User: The target is the ribosome assembly RNA-binding protein YhbY, from Pseudomonadota.

Target sequence: MSTLLTSAQTRFLRGQAHDLKAMLQVGGKGVTDALVAEIDLALEHHELIKVKVAAEDREARDAMISDLADRTGAALVQRIGHTAVLYRQSKDKRQIVLPRN

Starting nanobody, numbered sequentially along the chain: QVQLVETGGGLVQPGGSLRLSCTASGFSFEYYYMNWVRQAPGKGLEWLSLISGRRGDTSYADSVKGRFTISRDNAKNTLYLQMNSLQPDDTAVYFCARDSMDVVVANEINADHWGQGTQVTVSS

Predicted complex (target, then binder):
Amino acid sequence: MSTLLTSAQTRFLRGQAHDLKAMLQVGGKGVTDALVAEIDLALEHHELIKVKVAAEDREARDAMISDLADRTGAALVQRIGHTAVLYRQSKDKRQIVLPRN
Amino acid sequence: QVQLVETGGGLVQPGGSLRLSCTASGFSFEYYYMNWVRQAPGKGLEWLSLISGRRGDTSYADSVKGRFTISRDNAKNTLYLQMNSLQPDDTAVYFCARDSMDVVVANEINADHWGQGTQVTVSS
């Protein structure tokens, strides 16, 4: 399954994410195996989550977000400041139905 | 300083193939999503393809799906576009573009840095 979303899919998910609160935060240790495991479980349960990414500069932030999306197989829906919106379809309890285009 | 340099353009006959390269420097290439975009004479920009950083997921515009293949070699900081079955309406300047990563969207152009482009001309 591709982690690259279309404009319609992204717009839909941003609307779904609007009222969400950040669930998890990338701490000073960066993108650890433990954090990846926590985010994996959150994605399986919720499919769409917000994660705070505290980084010293833009390049470090972009690398952490990219690394996190890569290691969890999630789509990066949006980045708003220090918050990344991630989406991944649940294997067991599919909840969100994406627009086809 | 971020730099993107496209090479590999040229003149090719209809049905032919070309492989474009884009050499990146000044940033951590492997973490940034990358786009190919083209501009035909007298027309606007057309998004062609997007590839994710290290995972390597790809997406294509319908107009090139099945004929063009985006790929990357992160060890060489190089992005590629293999173009097969070229036709005259593929004639354009082709740009390598770094995704801004503010919103990662296939089928839309969302770039913060661009190369100068390389000309591809398909003519008999």

Advisor: Every structure and binding effect discussed here is predicted, and none is measured.

User: The binder's Ser59 rests against target Leu4, and its Ser100 backbone hydrogen-bonds to target Arg58. Tell me whether Ser59→Asp with Ser100→Tyr leaves binding better or worse than at the start.

Advisor: Far worse, by prediction, and no reliable pose emerges. A charge beside the greasy target Leu4 or a bulky ring in CDR3 could be responsible. The starting design remains the current lead.

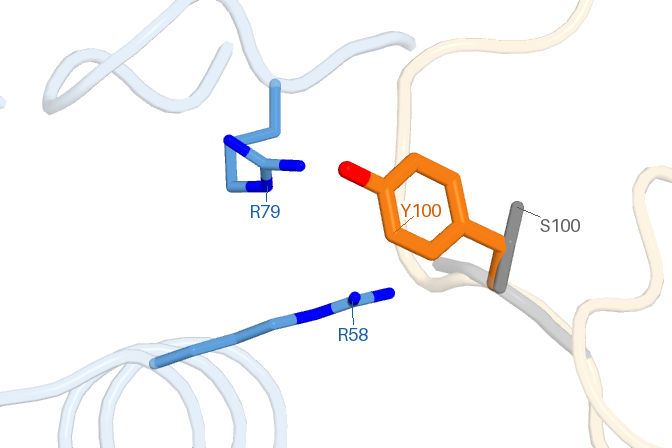
Ser100→Tyr overlaid on the starting pose, with the old side chain gray, the new one orange, and target Arg58 and Arg79 blue. Each close-up shows one of several predicted models, with close polar atoms joined by dashes; the text goes by what most predictions agree on, which may be fewer bonds.

User: In CDR3, Val103 grazes target Thr10, Arg14, Val77 and Gln78, while Asn107 hydrogen-bonds to the backbone of target Ser7. Does Val103→Thr with Asn107→Asp help or hurt?

Advisor: It helps in the predictions, and this variant becomes the current lead. Thr103 lies against target Arg14 and hydrogen-bonds to it. Asp107 keeps the backbone bond, adds one to the target's Ser7 side chain, and sits against Thr6 and Ser7. Both changes add polar bonds with little change in size, which may explain their joint gain.

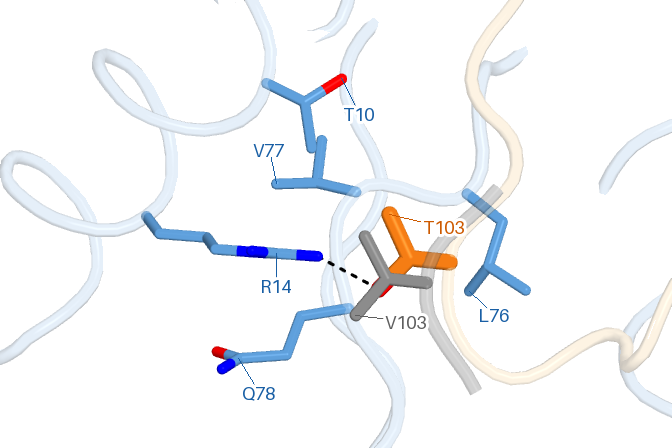
Val103→Thr among target Thr10, Arg14, Val77 and Gln78.

User: Binder Asp102 pairs backbone to backbone with target Arg79, and Asp107 holds target Thr6 and Ser7. After Asp102→Leu and Asp107→Ser, how well does this binder bind?

Advisor: Probably far less well, and its modelled placement is uncertain. Removing two carboxylates that face polar target residues may undo the loop's anchoring. Both aspartates stay.

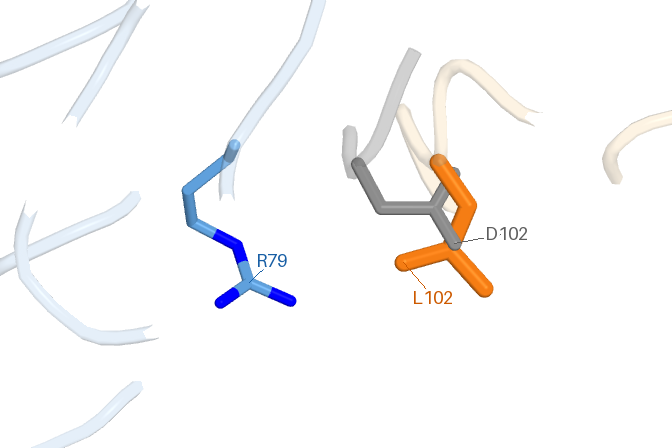
Asp102→Leu overlaid on the current lead's pose, beside target Arg79.

User: In CDR1, Tyr31 lies on target Ala63, Ser66 and Asp67, while CDR3's Asp112 forms a salt bridge with target Arg58. Is binding better or worse with Tyr31→Asn and Asp112→Glu?

Advisor: Much worse, as computed, with no trustworthy pose to inspect. Asparagine cannot cover the target helix as a ring does, and the longer glutamate may misalign the salt bridge, but their effects cannot be separated.

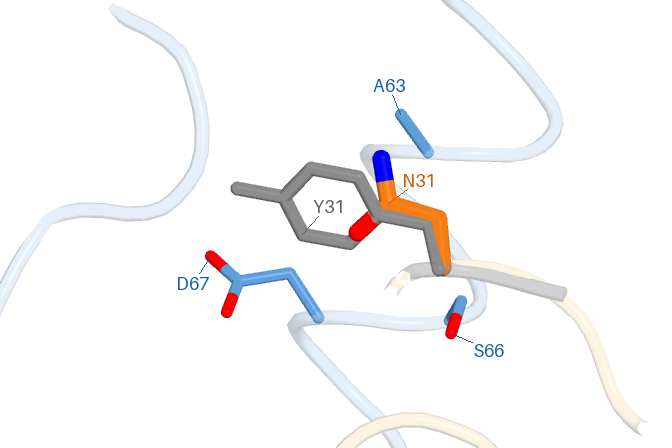
Tyr31→Asn overlaid on the current lead's pose, with target Ala63, Ser66 and Asp67.

User: Binder Ser100 reaches target Arg58 through a backbone hydrogen bond. Does Ser100→Asn alone help or hurt?

Advisor: It is predicted to hurt, so serine stays. Asn100 keeps that bond. Elsewhere, binder Val104 loses its backbone pairing with target Leu76, while Asp102 gains a salt bridge to target Arg79. The larger side chain may shift the loop, though these mixed contacts give no clear explanation.

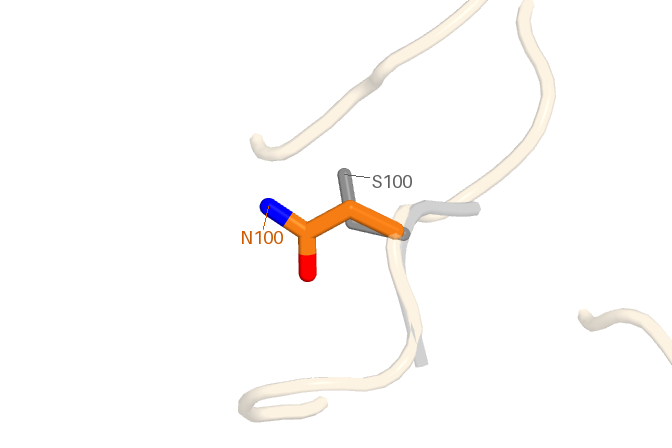
A close-up of Ser100→Asn in the binder.

User: Binder Tyr32 touches and hydrogen-bonds to target Asp62, and Glu108 does the same with target Ser7. How well does it bind after Tyr32→Lys and Glu108→Gly?

Advisor: Probably much less well, with no dependable complex predicted. Lysine might suit an acidic neighbor, but the ring is gone, and glycine removes a bonding side chain while loosening the loop. Either could account for the drop.

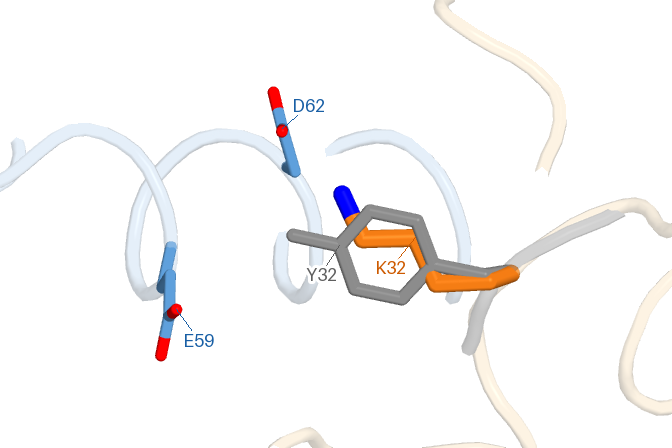
Tyr32→Lys overlaid on the current lead's pose, near target Glu59 and Asp62.

User: In CDR2, Asp57 leans on target Leu4. Tell me whether Asp57→Ala leaves binding better or worse.

Advisor: Neither; predicted binding looks about equal. Ala57 still meets target Leu4, suggesting that this contact needs no carboxylate. The current lead keeps Asp57.

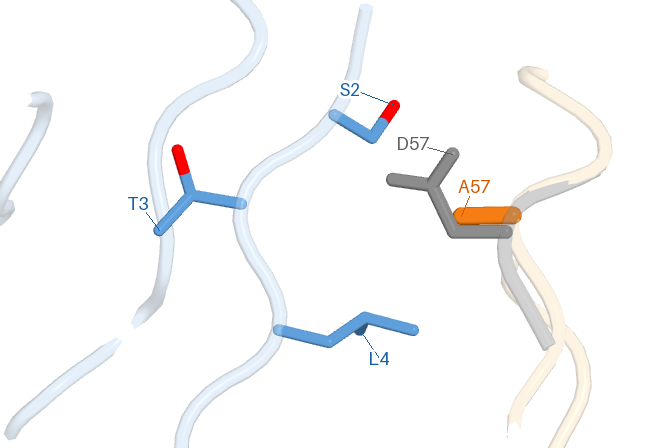
Asp57→Ala beside target Ser2, Thr3 and Leu4.

User: Binder Thr103 hydrogen-bonds to target Arg14, and Asp112 pairs with target Arg58. Does Thr103→Arg with Asp112→Pro help or hurt?

Advisor: It hurts badly in the predictions, which settle on no reliable pose. Arginine brings bulk and positive charge to a position near target Arg14, while proline removes a salt bridge and constrains the backbone. Both are plausible causes.

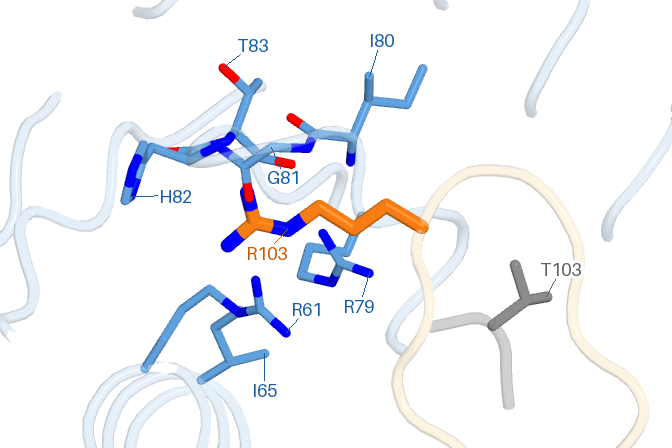
Thr103→Arg overlaid on the current lead's pose, with target Arg61, Ile65, Arg79 and His82.

User: Binder Asp107 sits against target Thr6 and Ser7, bonding to the serine's backbone and side chain. After Asp107→Trp, how well does it bind?

Advisor: Probably far less well, and the modelled pose is unreliable. This change stands alone, so the loss traces to position 107. A large indole likely fits poorly where a compact polar group accepts hydrogen bonds at the start of a target helix.

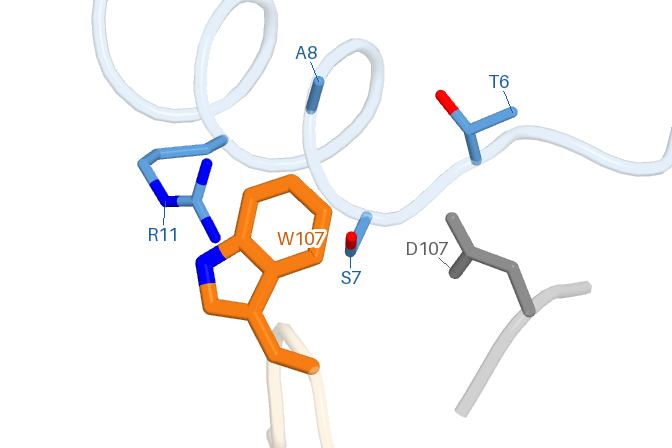
Asp107→Trp overlaid on the current lead's pose, by target Thr6, Ser7, Ala8 and Arg11.

User: Binder Asp57 contacts target Leu4, and Asp102 pairs with the backbone of target Arg79. Do Asp57→Ser and Asp102→Arg leave binding better or worse?

Advisor: Far worse, as predicted, without a convincing pose. Since binder position 57 tolerates alanine, suspicion falls on Arg102, which would put a positive charge near the target's arginines.

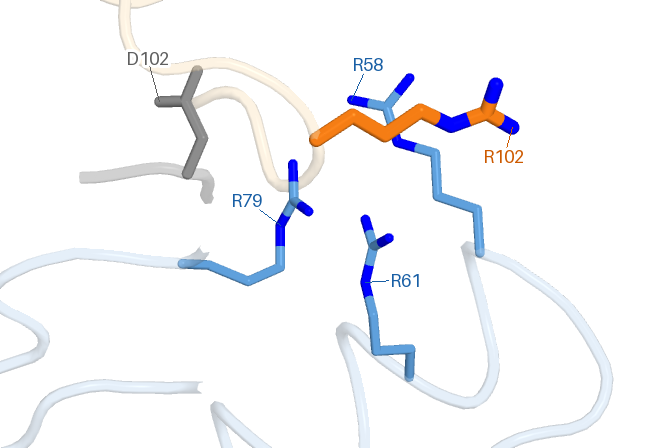
Asp102→Arg overlaid on the current lead's pose, with target Arg58, Arg61 and Arg79.

User: Binder Thr103 bonds to target Arg14, and Asp107 to target Ser7. Does Thr103→Ile with Asp107→Asn help or hurt?

Advisor: It hurts predicted binding. Ile103 only brushes the target, and Asn107 retains just the bond to the target's Ser7 backbone. Binder Val104 also loses its backbone pairing with target Leu76. This nearly reverses the earlier gain, supporting the value of threonine and aspartate together.

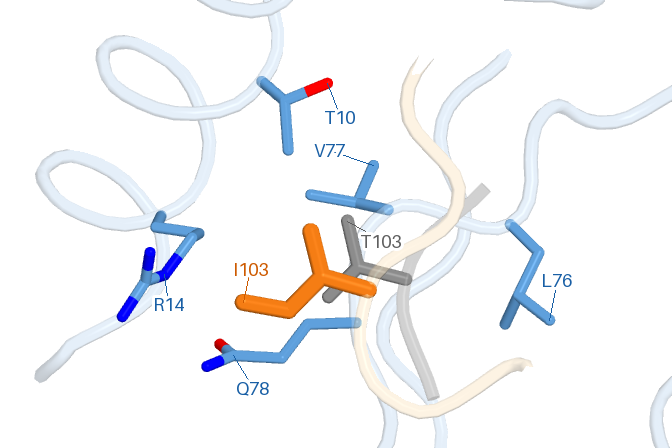
Thr103→Ile among target Thr10, Arg14, Val77 and Gln78.

User: In CDR2, Gly53 just reaches target Asp70, while CDR3's Asp99 has no lasting target contact. After Gly53→Ser and Asp99→Val, how well does it bind?

Advisor: Probably better than before, by prediction, and both changes enter the current lead. Ser53 hydrogen-bonds to target Ser66, and binder Asp102 gains a salt bridge to target Arg79. Val99 still has no steady partner on the target. The new hydroxyl offers a direct explanation, but valine could contribute by shaping CDR3.

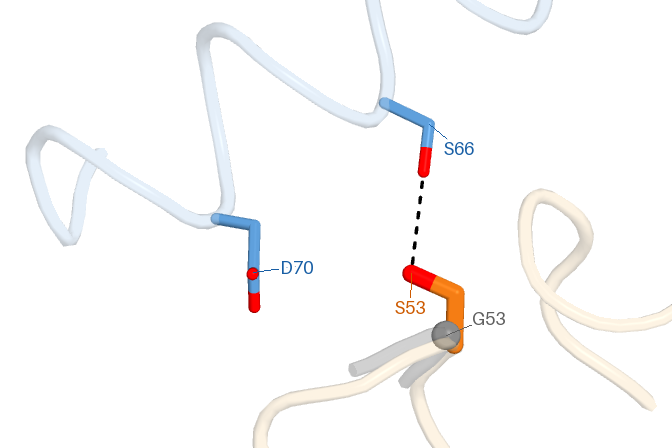
Gly53→Ser beside target Ser66 and Asp70.

User: Binder Asp57 now hydrogen-bonds to target Thr3 as well as touching Leu4. Tell me whether Asp57→Ala is better or worse in this setting.

Advisor: Better, as modelled, so Ala57 joins the current lead. It gives up the hydrogen bond but stays against target Leu4. In CDR3, Thr103 now bonds to the backbone of target Val77, and Val104 pairs with that of target Leu76. Releasing target Thr3 may let CDR3 settle along this strand. The same change is neutral in the earlier setting, so its value seems to depend on the surrounding sequence.

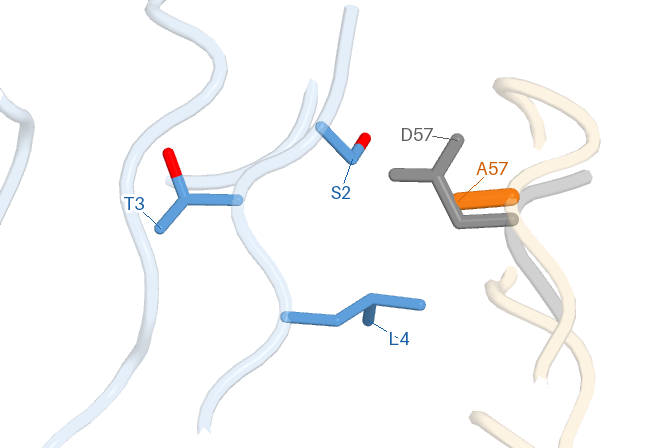
Asp57→Ala with target Ser2, Thr3 and Leu4.

User: Binder Leu50 also rests on target Leu4. Does Leu50→Phe help or hurt?

Advisor: It is expected to hurt. Phe50 still touches target Leu4, but binder Arg54 no longer lies against target Asp70, and binder Ser28 gains bonds to target Glu59. The larger ring may tilt the binder into a poorer fit, so leucine stays.

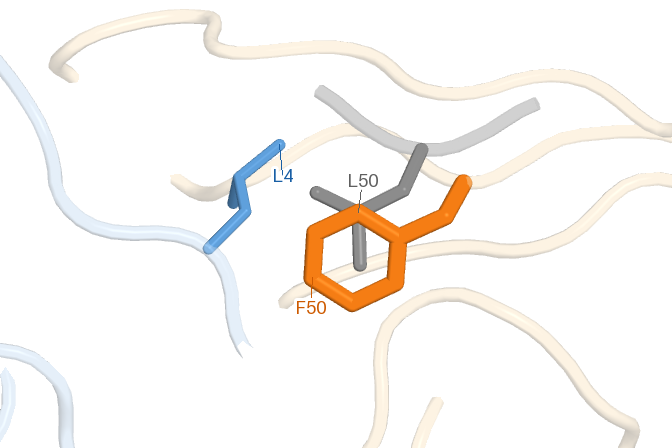
Leu50→Phe next to target Leu4.

User: Binder Met101 lies across target Asp62 and Ser66, while Ala106 touches target Leu4 and pairs with the Leu5 backbone. How well does it bind after Met101→Lys and Ala106→Trp?

Advisor: Probably much less well, with no credible pose computed. Tryptophan may crowd the backbone pairing, and lysine may pack less well than methionine despite the nearby acid.

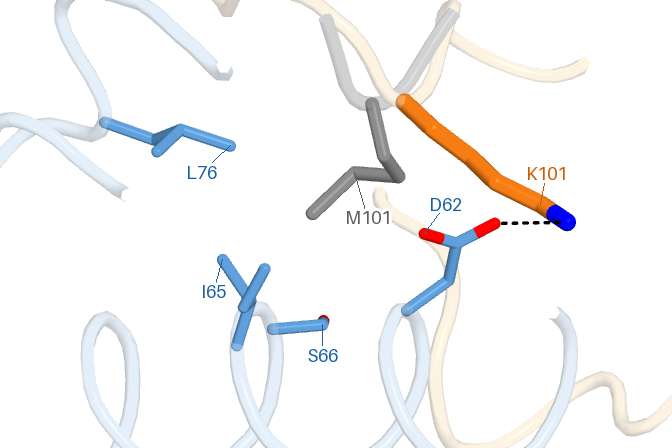
Met101→Lys with target Asp62, Ile65, Ser66 and Leu76.

User: Binder Tyr31 covers target Ala63 and Ser66, and Val105 sits against target Ser7 and Thr10. Do Tyr31→Ile and Val105→Ser leave binding better or worse?

Advisor: Worse, the predictions say. Ile31 keeps the backbone bond to target Ser66 but now lies on Asp62 and Ala63. Ser105 touches target Ser7 and loses Thr10. Both side chains shrink, so poorer coverage of the helices is a likely cause.

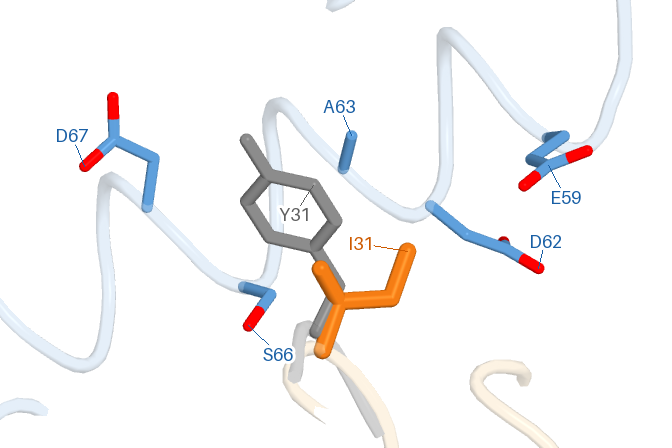
Tyr31→Ile near target Asp62, Ala63 and Ser66.

User: Binder Ala57 touches target Leu4, and Thr103 bonds to the backbone of target Val77. Does Ala57→Asp with Thr103→Val help or hurt?

Advisor: It hurts, as computed. Asp57 bonds to target Thr3 again, but Val103 has no hydroxyl for target Val77, and binder Val104 loses its hold on target Leu76. The strand contacts appear to be worth more than bonds to Thr3, though neither change can take the blame alone.

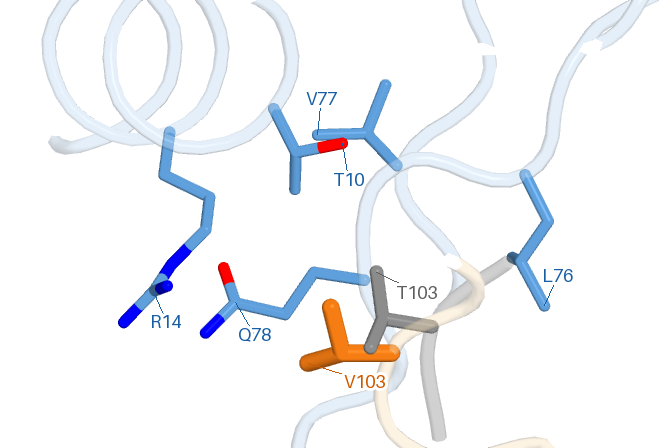
Thr103→Val among target Thr10, Leu76, Val77 and Gln78.

User: Binder Asp102 makes both a backbone pairing and a salt bridge with target Arg79. After Asp102→His, how well does it bind?

Advisor: Probably far less well, according to the predictions. His102 keeps the pairing and adds a bond to the target's Arg79 backbone, but the salt bridge disappears, as does the one from binder Asp112 to target Arg58. Negative charge seems important here, consistent with the leucine and arginine variants.

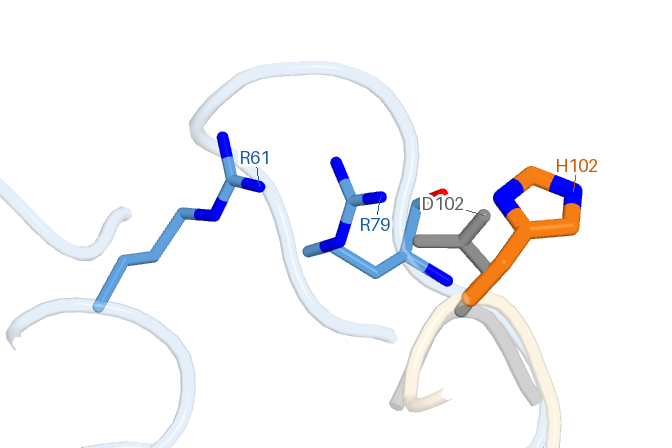
Asp102→His beside target Arg61 and Arg79.

User: Which design comes out best overall?

Advisor: The current lead, carrying Gly53→Ser, Asp57→Ala, Asp99→Val, Val103→Thr and Asn107→Asp. It is predicted to bind far better than the start, with a confidently modelled interface.

Final sequence: QVQLVETGGGLVQPGGSLRLSCTASGFSFEYYYMNWVRQAPGKGLEWLSLISSRRGATSYADSVKGRFTISRDNAKNTLYLQMNSLQPDDTAVYFCARVSMDTVVADEINADHWGQGTQVTVSS

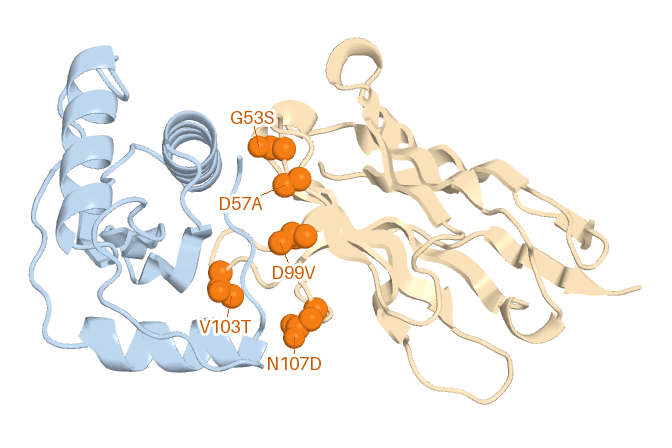
The whole final complex, with the target pale blue, the binder pale orange, and side chains that differ from the start as orange spheres.

User: What does this target want from a binder?

Advisor: The predictions favor a CDR3 whose backbone pairs with target Arg79, Leu76 and Leu5 through binder positions 102, 104 and 106. Compact acids at 102 and 107, facing target Arg79 and Ser7, have the clearest support. Paired changes also suggest a small hydroxyl at 103, valine at 105, and aspartate at 112 opposite target Arg58.

Along the target helix from Asp62 to Asp70, the favored binder offers tyrosines at 31 and 32, serine at 53, arginines at 54 and 55, and methionine at 101. Target Leu4 is best met by modest nonpolar side chains, the binder's Leu50 and Ala57.

The predictions argue against added bulk at binder positions 50, 100 and 107, against losing the negative charge at 102, and, less certainly, against new positive charges facing the target's arginines.